# Nanobody design against a Sphingobium PqqD family protein

The target is an HPr-rel-A system PqqD family protein from Sphingobium, and the sequence used may be one domain of it. Its binding site spans helices, strands and loops, with both hydrophobic and acidic side chains.

Target sequence: MERDAIAACALDGMTLLYHRASGQTHMVISPVPEILDALDETRPASPADIHRHMSQRYELGDAAEAVALIGAHLAELAGLGLVRGL

Starting nanobody (VHH): QVQLQESGGGLVQAGGSLRLSCAASGTIPSLNVMGWYRQAPGKEREFVATIAFIGLRKYADSVKGRFTISRDNAKNTVYLQMNSLKPEDTAVYYCAVLEQESIASNRITVYWGQGTQVTVSS

In silico complex, binder last:
């Protein structure tokens, strides 16, 4: 998975994402911005790779649950065209 | 609709500790962030700490190393352990819950507690 061209702006615990290709704007909360940042740094990346990278910077809960949630968020992002499968 | 029940505020001497709790009623989506913000007299509300459902924690620089945020997902309850308190930590502390049904919705719902006073005397 890799991130498409998105401009991001943080607003008091929220992140505004502007997707350049679609012209759409999305408001998101943690952990979505952090997943997107990890995709930029670990491409191409599986949910497990993303989890491992994020764990270096953040305290996360149970590993198996976190990997599953990252995968679910990636699938939704892919359906919106914000990330691309490889 | 989510309702928030806060507890744990009060008066403490500098160097002391307090633990704040906030329980959220009802069912909330797994894409949610719980946290604490504070507002001192004459200042804008400021970020203190947040914790996402996945367990990802964030802290304001002014509280790192002194405050610890945690949550119990089964109870939808967030906690803030405040150690080594300073007079500048004096503020009304607000529990907040940010939730999002899906990324595709352009709707984040924010719920605020009524606030609990924390006063740190020198």
């Amino acid at each position: 998975m890799e991130r498409d061209a998105i401009a991001a702006c943080a607003l008091d615990g929220m992140t505004l994402l502007y997707h350049r290709a679609s012209g759409q704007t999305h408001m998101v909360i943690s952990p979505v911005p952090e997943i997107l940042d990890a995709l930029d740094e670990t491409r191409p990346a599986s949910p497990a790779d993303i989890h491992r990278h994020m764990s270096q910077r953040y305290e996360l809960g149970d590993a198996a649950e976190a990997v599953a949630l990252i995968g679910a968020h990636l699938a939704e992002l892919a359906g919106l065209g914000l990330v691309r499968g490889l | 609709q989510v309702q928030l029940q806060e507890s744990g505020g009060g008066l403490v001497q500098a160097g002391g500790s307090l633990r704040l709790s906030c329980a959220a009623s009802g069912t909330i989506p797994s894409l949610n962030v719980m946290g604490w913000y504070r507002q001192a007299p004459g200042k804008e509300r400021e970020f203190v700490a947040t914790i996402a459902f996945i367990g990802l924690r964030k802290y304001a620089d002014s509280v790192k190393g002194r405050f610890t945020i945690s949550r119990d997902n089964a109870k939808n309850t967030v906690y803030l352990q405040m150690n080594s308190l300073k007079p500048e930590d004096t503020a009304v502390y607000y529990c907040a819950v940010l939730e999002q049904e899906s990324i595709a919705s352009n709707r984040i719902t924010v719920y605020w507690g009524q606030g609990t006073q924390v006063t740190v005397s020198s």

All structures here are predicted, and each outcome reflects a computed assessment of the interface, not a measurement. Numbering is sequential along each chain and follows no antibody scheme. Each candidate makes replacements in the working design, the best nanobody so far, and succeeds it only by outperforming it.

## 1. N106Q

With N106Q in CDR3, the candidate matches the starting design in silico and is not adopted. Binder N106 hydrogen-bonds to the backbone of target T25 and M27, whereas the longer glutamine only grazes that strand. New contacts, including a hydrogen bond from binder S102 to target E76, may compensate.

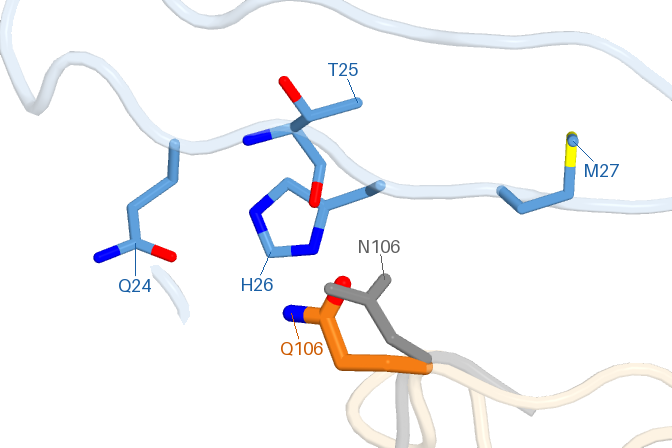
N106Q beside target T25, H26 and M27, with the old side chain gray, the new one orange and target residues blue. The close-ups each come from a single predicted structure, whose polar contacts are dashed; a bond that most other predictions lack is treated as absent in the text.

## 2. Q100V

The CDR3 replacement Q100V underperforms in silico. Binder Q100 hydrogen-bonds to the backbone of target M27 and rests against I29. Valine has no polar side chain to make that bond, a plausible cause, but its placement is too uncertain to confirm this.

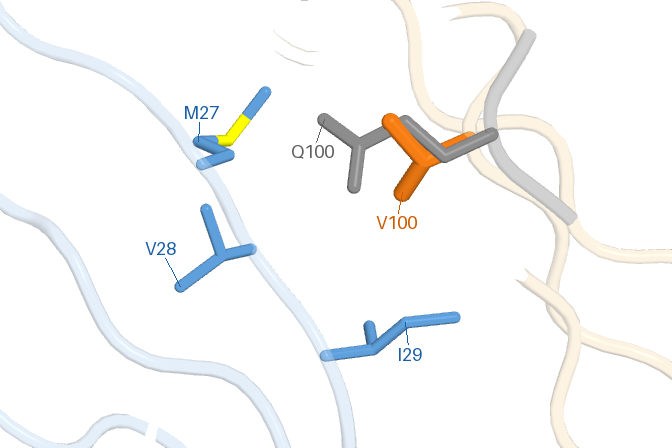
Q100V with target M27, V28 and I29.

## 3. F53N and K58R

Together, F53N and K58R in CDR2 outperform the working design in silico, and both are carried forward. Binder F53 contacts only target L69; asparagine keeps that contact, reaches P31 and hydrogen-bonds to H73. Arginine preserves the lysine's salt bridge to target E34.

Elsewhere, binder L31 gains target V32 and binder N73 hydrogen-bonds to target E65, while binder R57 loses its salt bridge to target E59. The added polar contacts may help, but neither replacement can be credited alone.

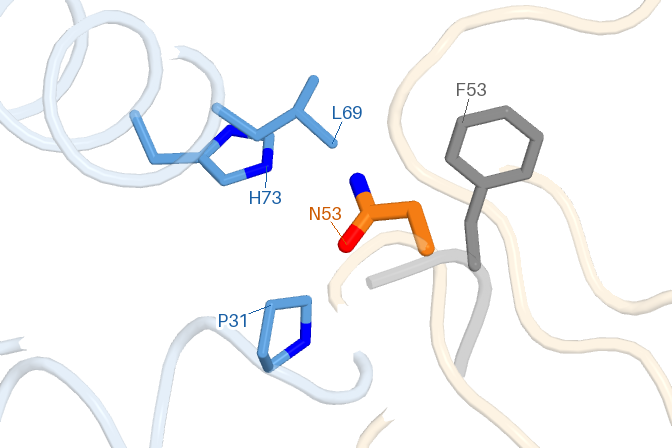
F53N with target P31, L69 and H73.

## 4. L31F

Introducing L31F in CDR1 yields a candidate that underperforms in silico. The binder's leucine touches target I29, V32 and H73, whereas phenylalanine meets A72 and H73. Binder Q100 also loses contact with target I29. The rigid ring seems poorly suited to reaching the hydrophobic surface at target I29 and V32.

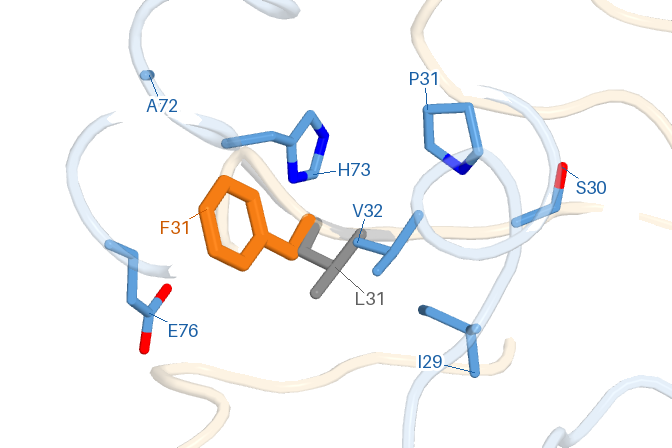
L31F among target I29, V32, A72 and H73.

## 5. A52V and I54L

The CDR2 pair A52V and I54L underperforms by a wide margin in silico. Binder V52 retains target S30 but loses P31. Binder L54 keeps the backbone hydrogen bond to target G61 and the contact with L69, but gives up P31, L60 and A66. Binder L31 also loses its contacts. Disrupted packing is a likely cause, though this candidate cannot separate the replacements.

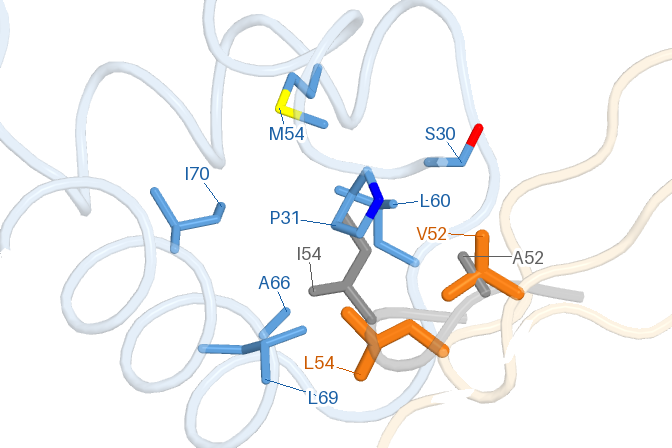
A52V and I54L near target S30, P31, L60, A66 and L69.

## 6. N106Q

Tried on the updated working design, N106Q performs comparably in silico and is left out. The hydrogen bonds to the backbone of target T25 and M27 again give way to glancing contact. Binder I103 again picks up target H73, possibly offsetting the loss.

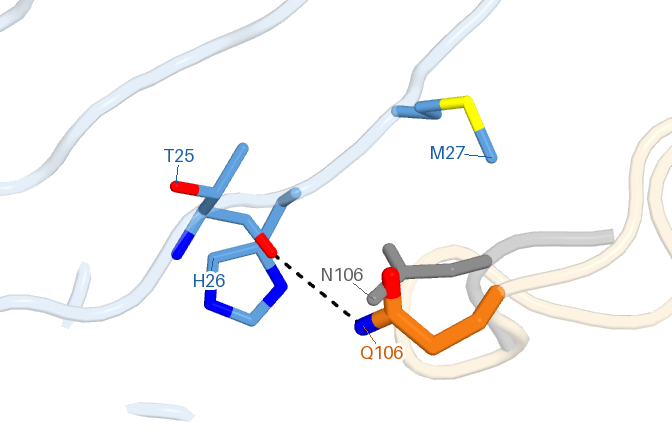
N106Q alongside target T25, H26 and M27.

## 7. L31I

The candidate carrying L31I underperforms in silico. Isoleucine at this CDR1 position keeps target I29 and H73 but loses V32, and binder Q100 again parts from target I29. Because phenylalanine also misses target V32, side-chain shape appears to matter beyond hydrophobicity.

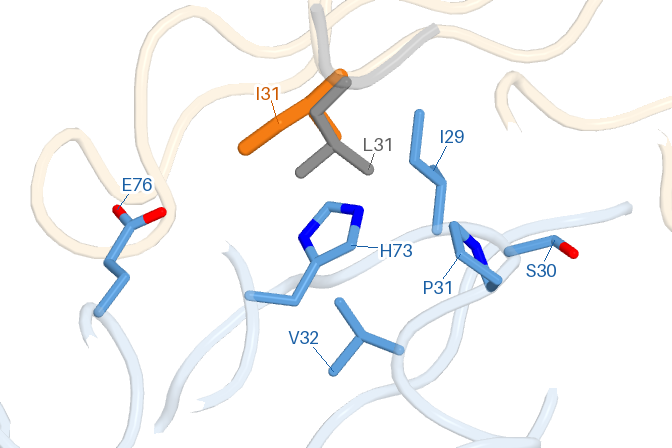
L31I with target I29, V32 and H73.

## 8. R57I

R57I in CDR2 leaves in silico performance essentially unchanged, so arginine stays. Both side chains lie against target E59, and isoleucine adds a backbone-to-backbone hydrogen bond with it. A positive charge seems dispensable here despite the acidic neighbor.

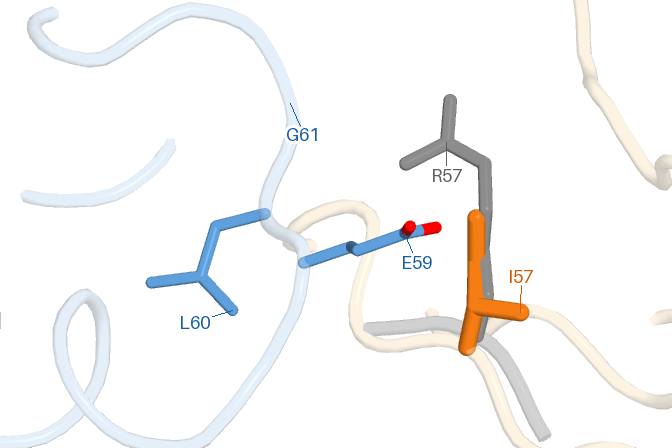
R57I next to target E59, L60 and G61.

## 9. I103Y

With I103Y in CDR3, the candidate greatly underperforms in silico. Binder I103 nestles against target V32, E76, L77 and L80, with a backbone hydrogen bond to E76. Tyrosine adds hydrogen bonds to target H26 and H73 but loses L80, while binder L31 loses target I29 and V32. The larger ring probably disturbs neighboring packing more than its new bonds can repay.

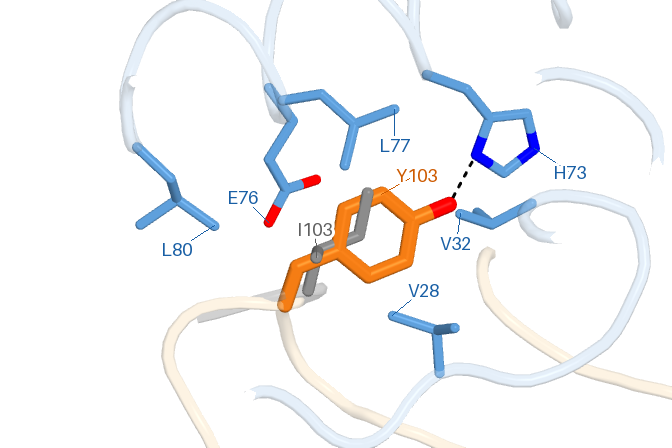
I103Y among target V32, H73, E76, L77 and L80.

## 10. I54L

On its own, I54L underperforms heavily in silico. Leucine keeps the backbone bond to target G61 and trades L60 for I70. Nearby, binder A52 and N53 lose target P31, and N53 also loses L69. This replacement alone is thus enough for a large setback, perhaps because moving the side-chain branch point unsettles CDR2.

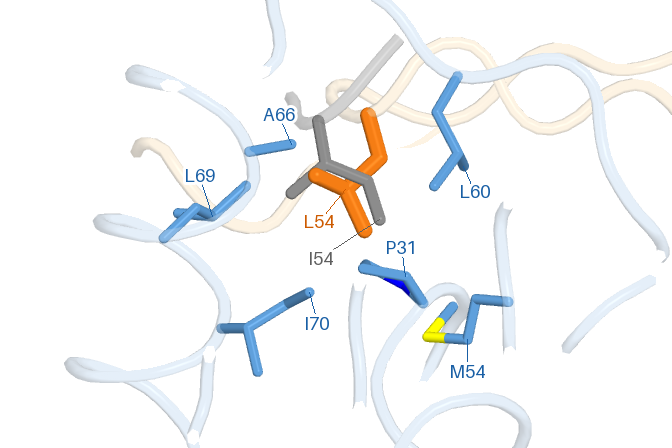
I54L with target P31, L60, A66, L69 and I70.

## 11. L98Y

L98Y in CDR3 outperforms the working design in silico and is adopted. Leucine and tyrosine both contact target I29, and the salt bridge from binder R57 to target E59 returns. That bridge also appears in underperforming candidates, so the contacts do not explain the gain.

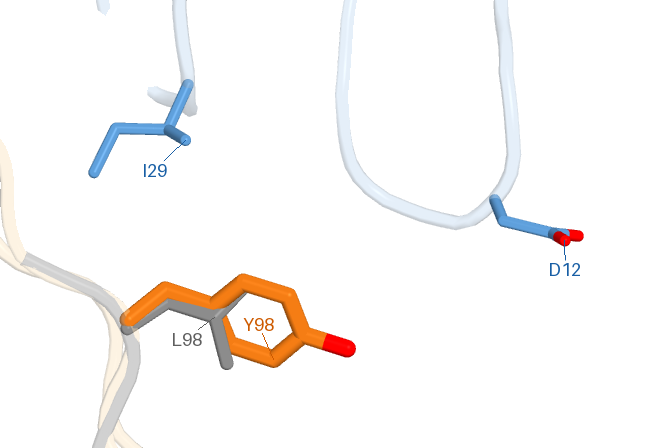
L98Y near target D12 and I29.

## 12. I103W and I108V

Combining I103W and I108V in CDR3 makes the candidate underperform severely in silico. Tryptophan spreads to target H26, V28 and L82 but leaves V32, which binder L31 also loses. The shorter valine keeps target M14, M27 and I29 but not V28. The result echoes I103Y and suggests a poor fit for aromatic bulk, although I108V may contribute.

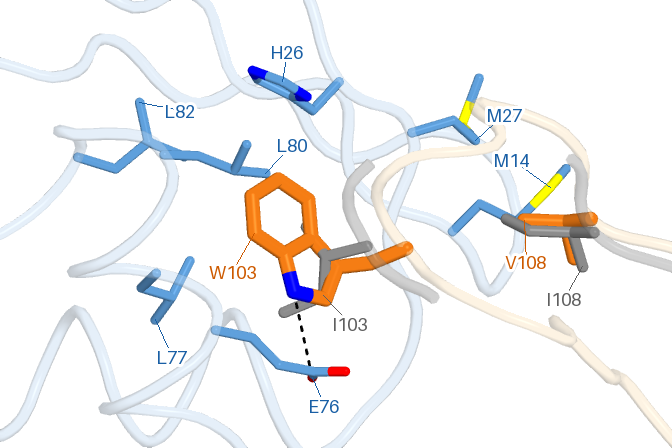
I103W and I108V with target M14, H26, M27, E76, L77, L80 and L82.

## 13. L31M

The L31M candidate outperforms in silico and becomes the working design. Methionine keeps the leucine's contacts with target I29, V32 and H73. Unlike phenylalanine and isoleucine, it reaches V32, and its flexible, unbranched chain may fit this surface more comfortably. Binder Y98 gains target G13, while binder A52 and N53 lose target P31, so the source of the advantage is uncertain.

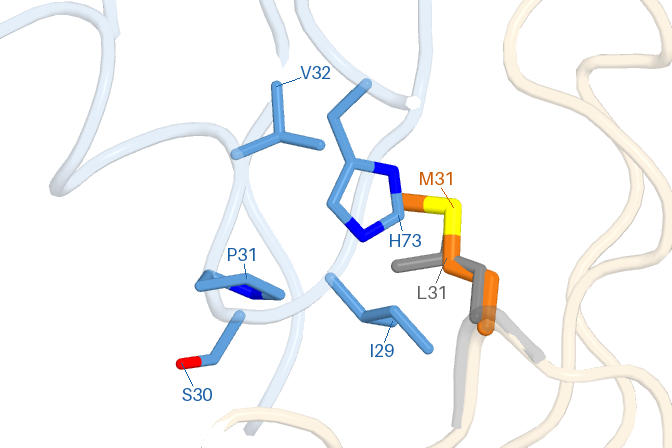
L31M against target I29, V32 and H73.

## 14. Y98R

Y98R in CDR3 outperforms the working design in silico and is retained. Tyrosine touches target G13, M14 and I29, while arginine keeps only G13, so packing does not account for the improvement. Attraction to the nearby acidic target D12 is possible, although this candidate shows no salt bridge to it.

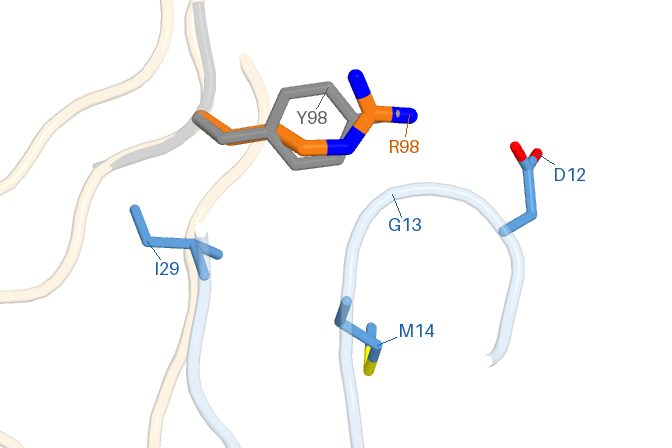
Y98R with target D12, G13, M14 and I29.

## 15. G55A

The CDR2 replacement G55A underperforms sharply in silico. Both residues merely brush target E59, L60 and G61, yet binder M31 loses target V32 and binder N53 loses its hydrogen bond to target H73. Glycine may permit a backbone conformation or close approach that a methyl group hinders.

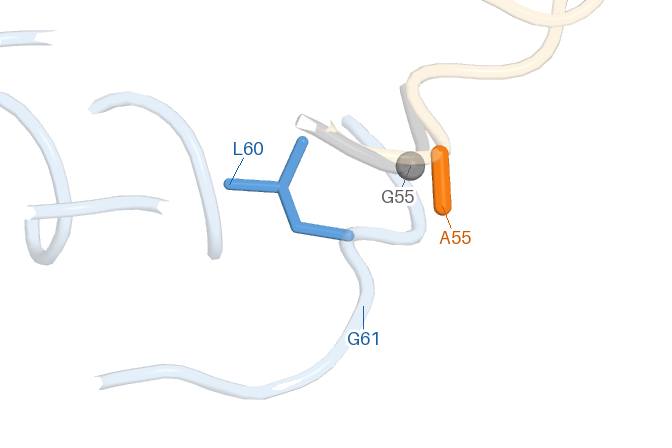
G55A beside target L60 and G61.

## 16. Y59F

With Y59F at the end of CDR2, the candidate is on a par with the working design in silico and is set aside. The binder's tyrosine only skims target E59, and phenylalanine makes no consistent target contact. The hydroxyl appears to contribute little.

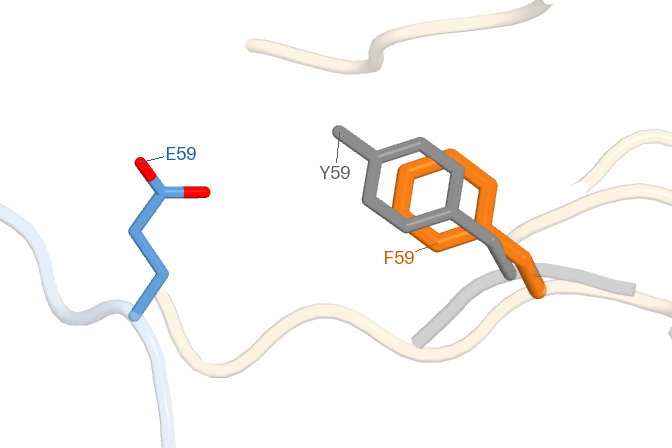
Y59F near target E59.

## 17. A52H

A52H in CDR2 produces a candidate that underperforms by a large margin in silico. Histidine keeps the alanine's contact with target S30 and adds P31. However, binder N53 loses target L69 and its bond to H73, and binder M31 loses target V32. The ring probably crowds its neighbors out of position.

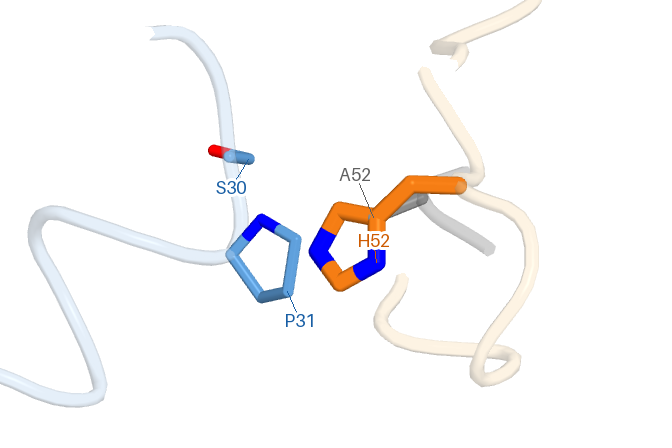
A52H with target S30 and P31.

## 18. N106Q

In the current background, N106Q once more ties with the working design in silico, and asparagine remains. Glutamine forfeits the hydrogen bonds to the backbone of target T25 and M27. Possible compensation comes from a salt bridge between binder R98 and target D12, and a bond from binder Q100 to the backbone of target I29.

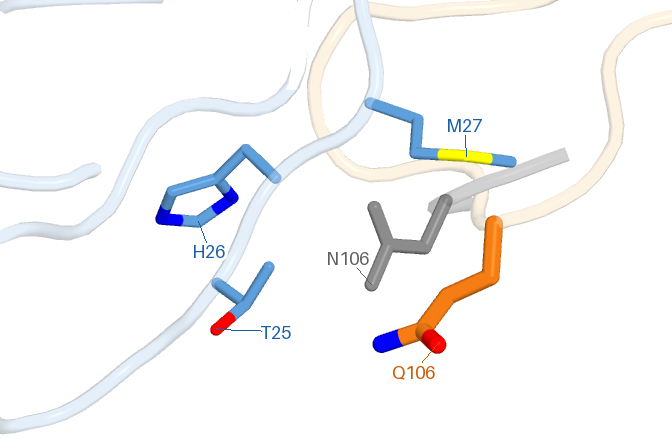
N106Q at target T25, H26 and M27.

## 19. R57K

R57K in CDR2 makes no appreciable difference in silico and is not kept. Lysine maintains the contact with target E59 and forms a salt bridge with it. Together with R57I, this suggests that the bridge adds little.

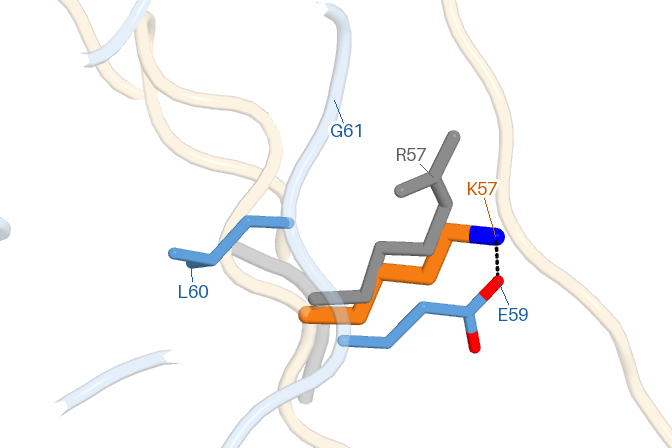
R57K with target E59, L60 and G61.

## The final design

The best design overall is candidate 14, which carries L31M, F53N, K58R and L98R, the last reached through tyrosine. It far outperforms the starting nanobody in silico, and its interface is predicted with confidence.

Final sequence: QVQLQESGGGLVQAGGSLRLSCAASGTIPSMNVMGWYRQAPGKEREFVATIANIGLRRYADSVKGRFTISRDNAKNTVYLQMNSLKPEDTAVYYCAVREQESIASNRITVYWGQGTQVTVSS

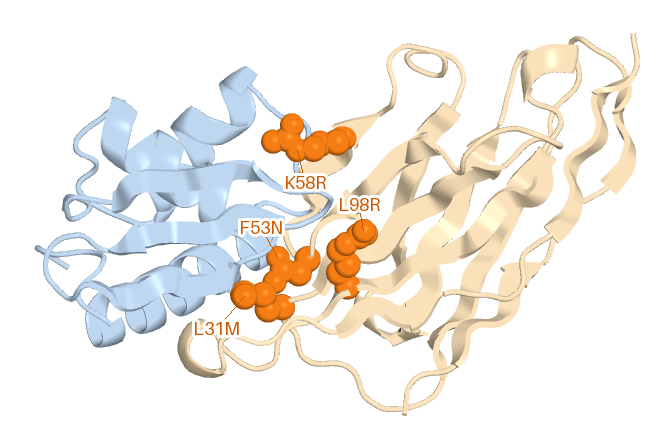
The whole final complex, with the target pale blue, the binder pale orange and side chains that differ from the start shown as orange spheres.

## What the predictions favor

The predictions favor aliphatic side chains of particular shapes on the target's hydrophobic surfaces. Binder I54 fits against target P31, L60, A66, L69 and I70, and binder I103 against target V28, V32, L77 and L80. Methionine is preferred at binder position 31, spanning target I29, V32 and H73. Binder V33, L56 and I108 add further packing, though none is varied alone.

Polar residues complete the modelled interface. Binder Q100 bonds to the backbone of target M27, and binder N53 and R58, favored as a pair, engage target H73 and E34. Arginine is the best residue tried at binder position 98, near target D12 and G13. Binder positions 57, 59 and 106 tolerate the alternatives tested without benefiting.

The predictions argue against enlarging binder A52 or G55, and against leucine at binder position 54, aromatic rings at 103, phenylalanine or isoleucine at 31, and valine at 100. Across these candidates, preserving the fit of neighboring residues appears to count for more than adding contacts at any single position.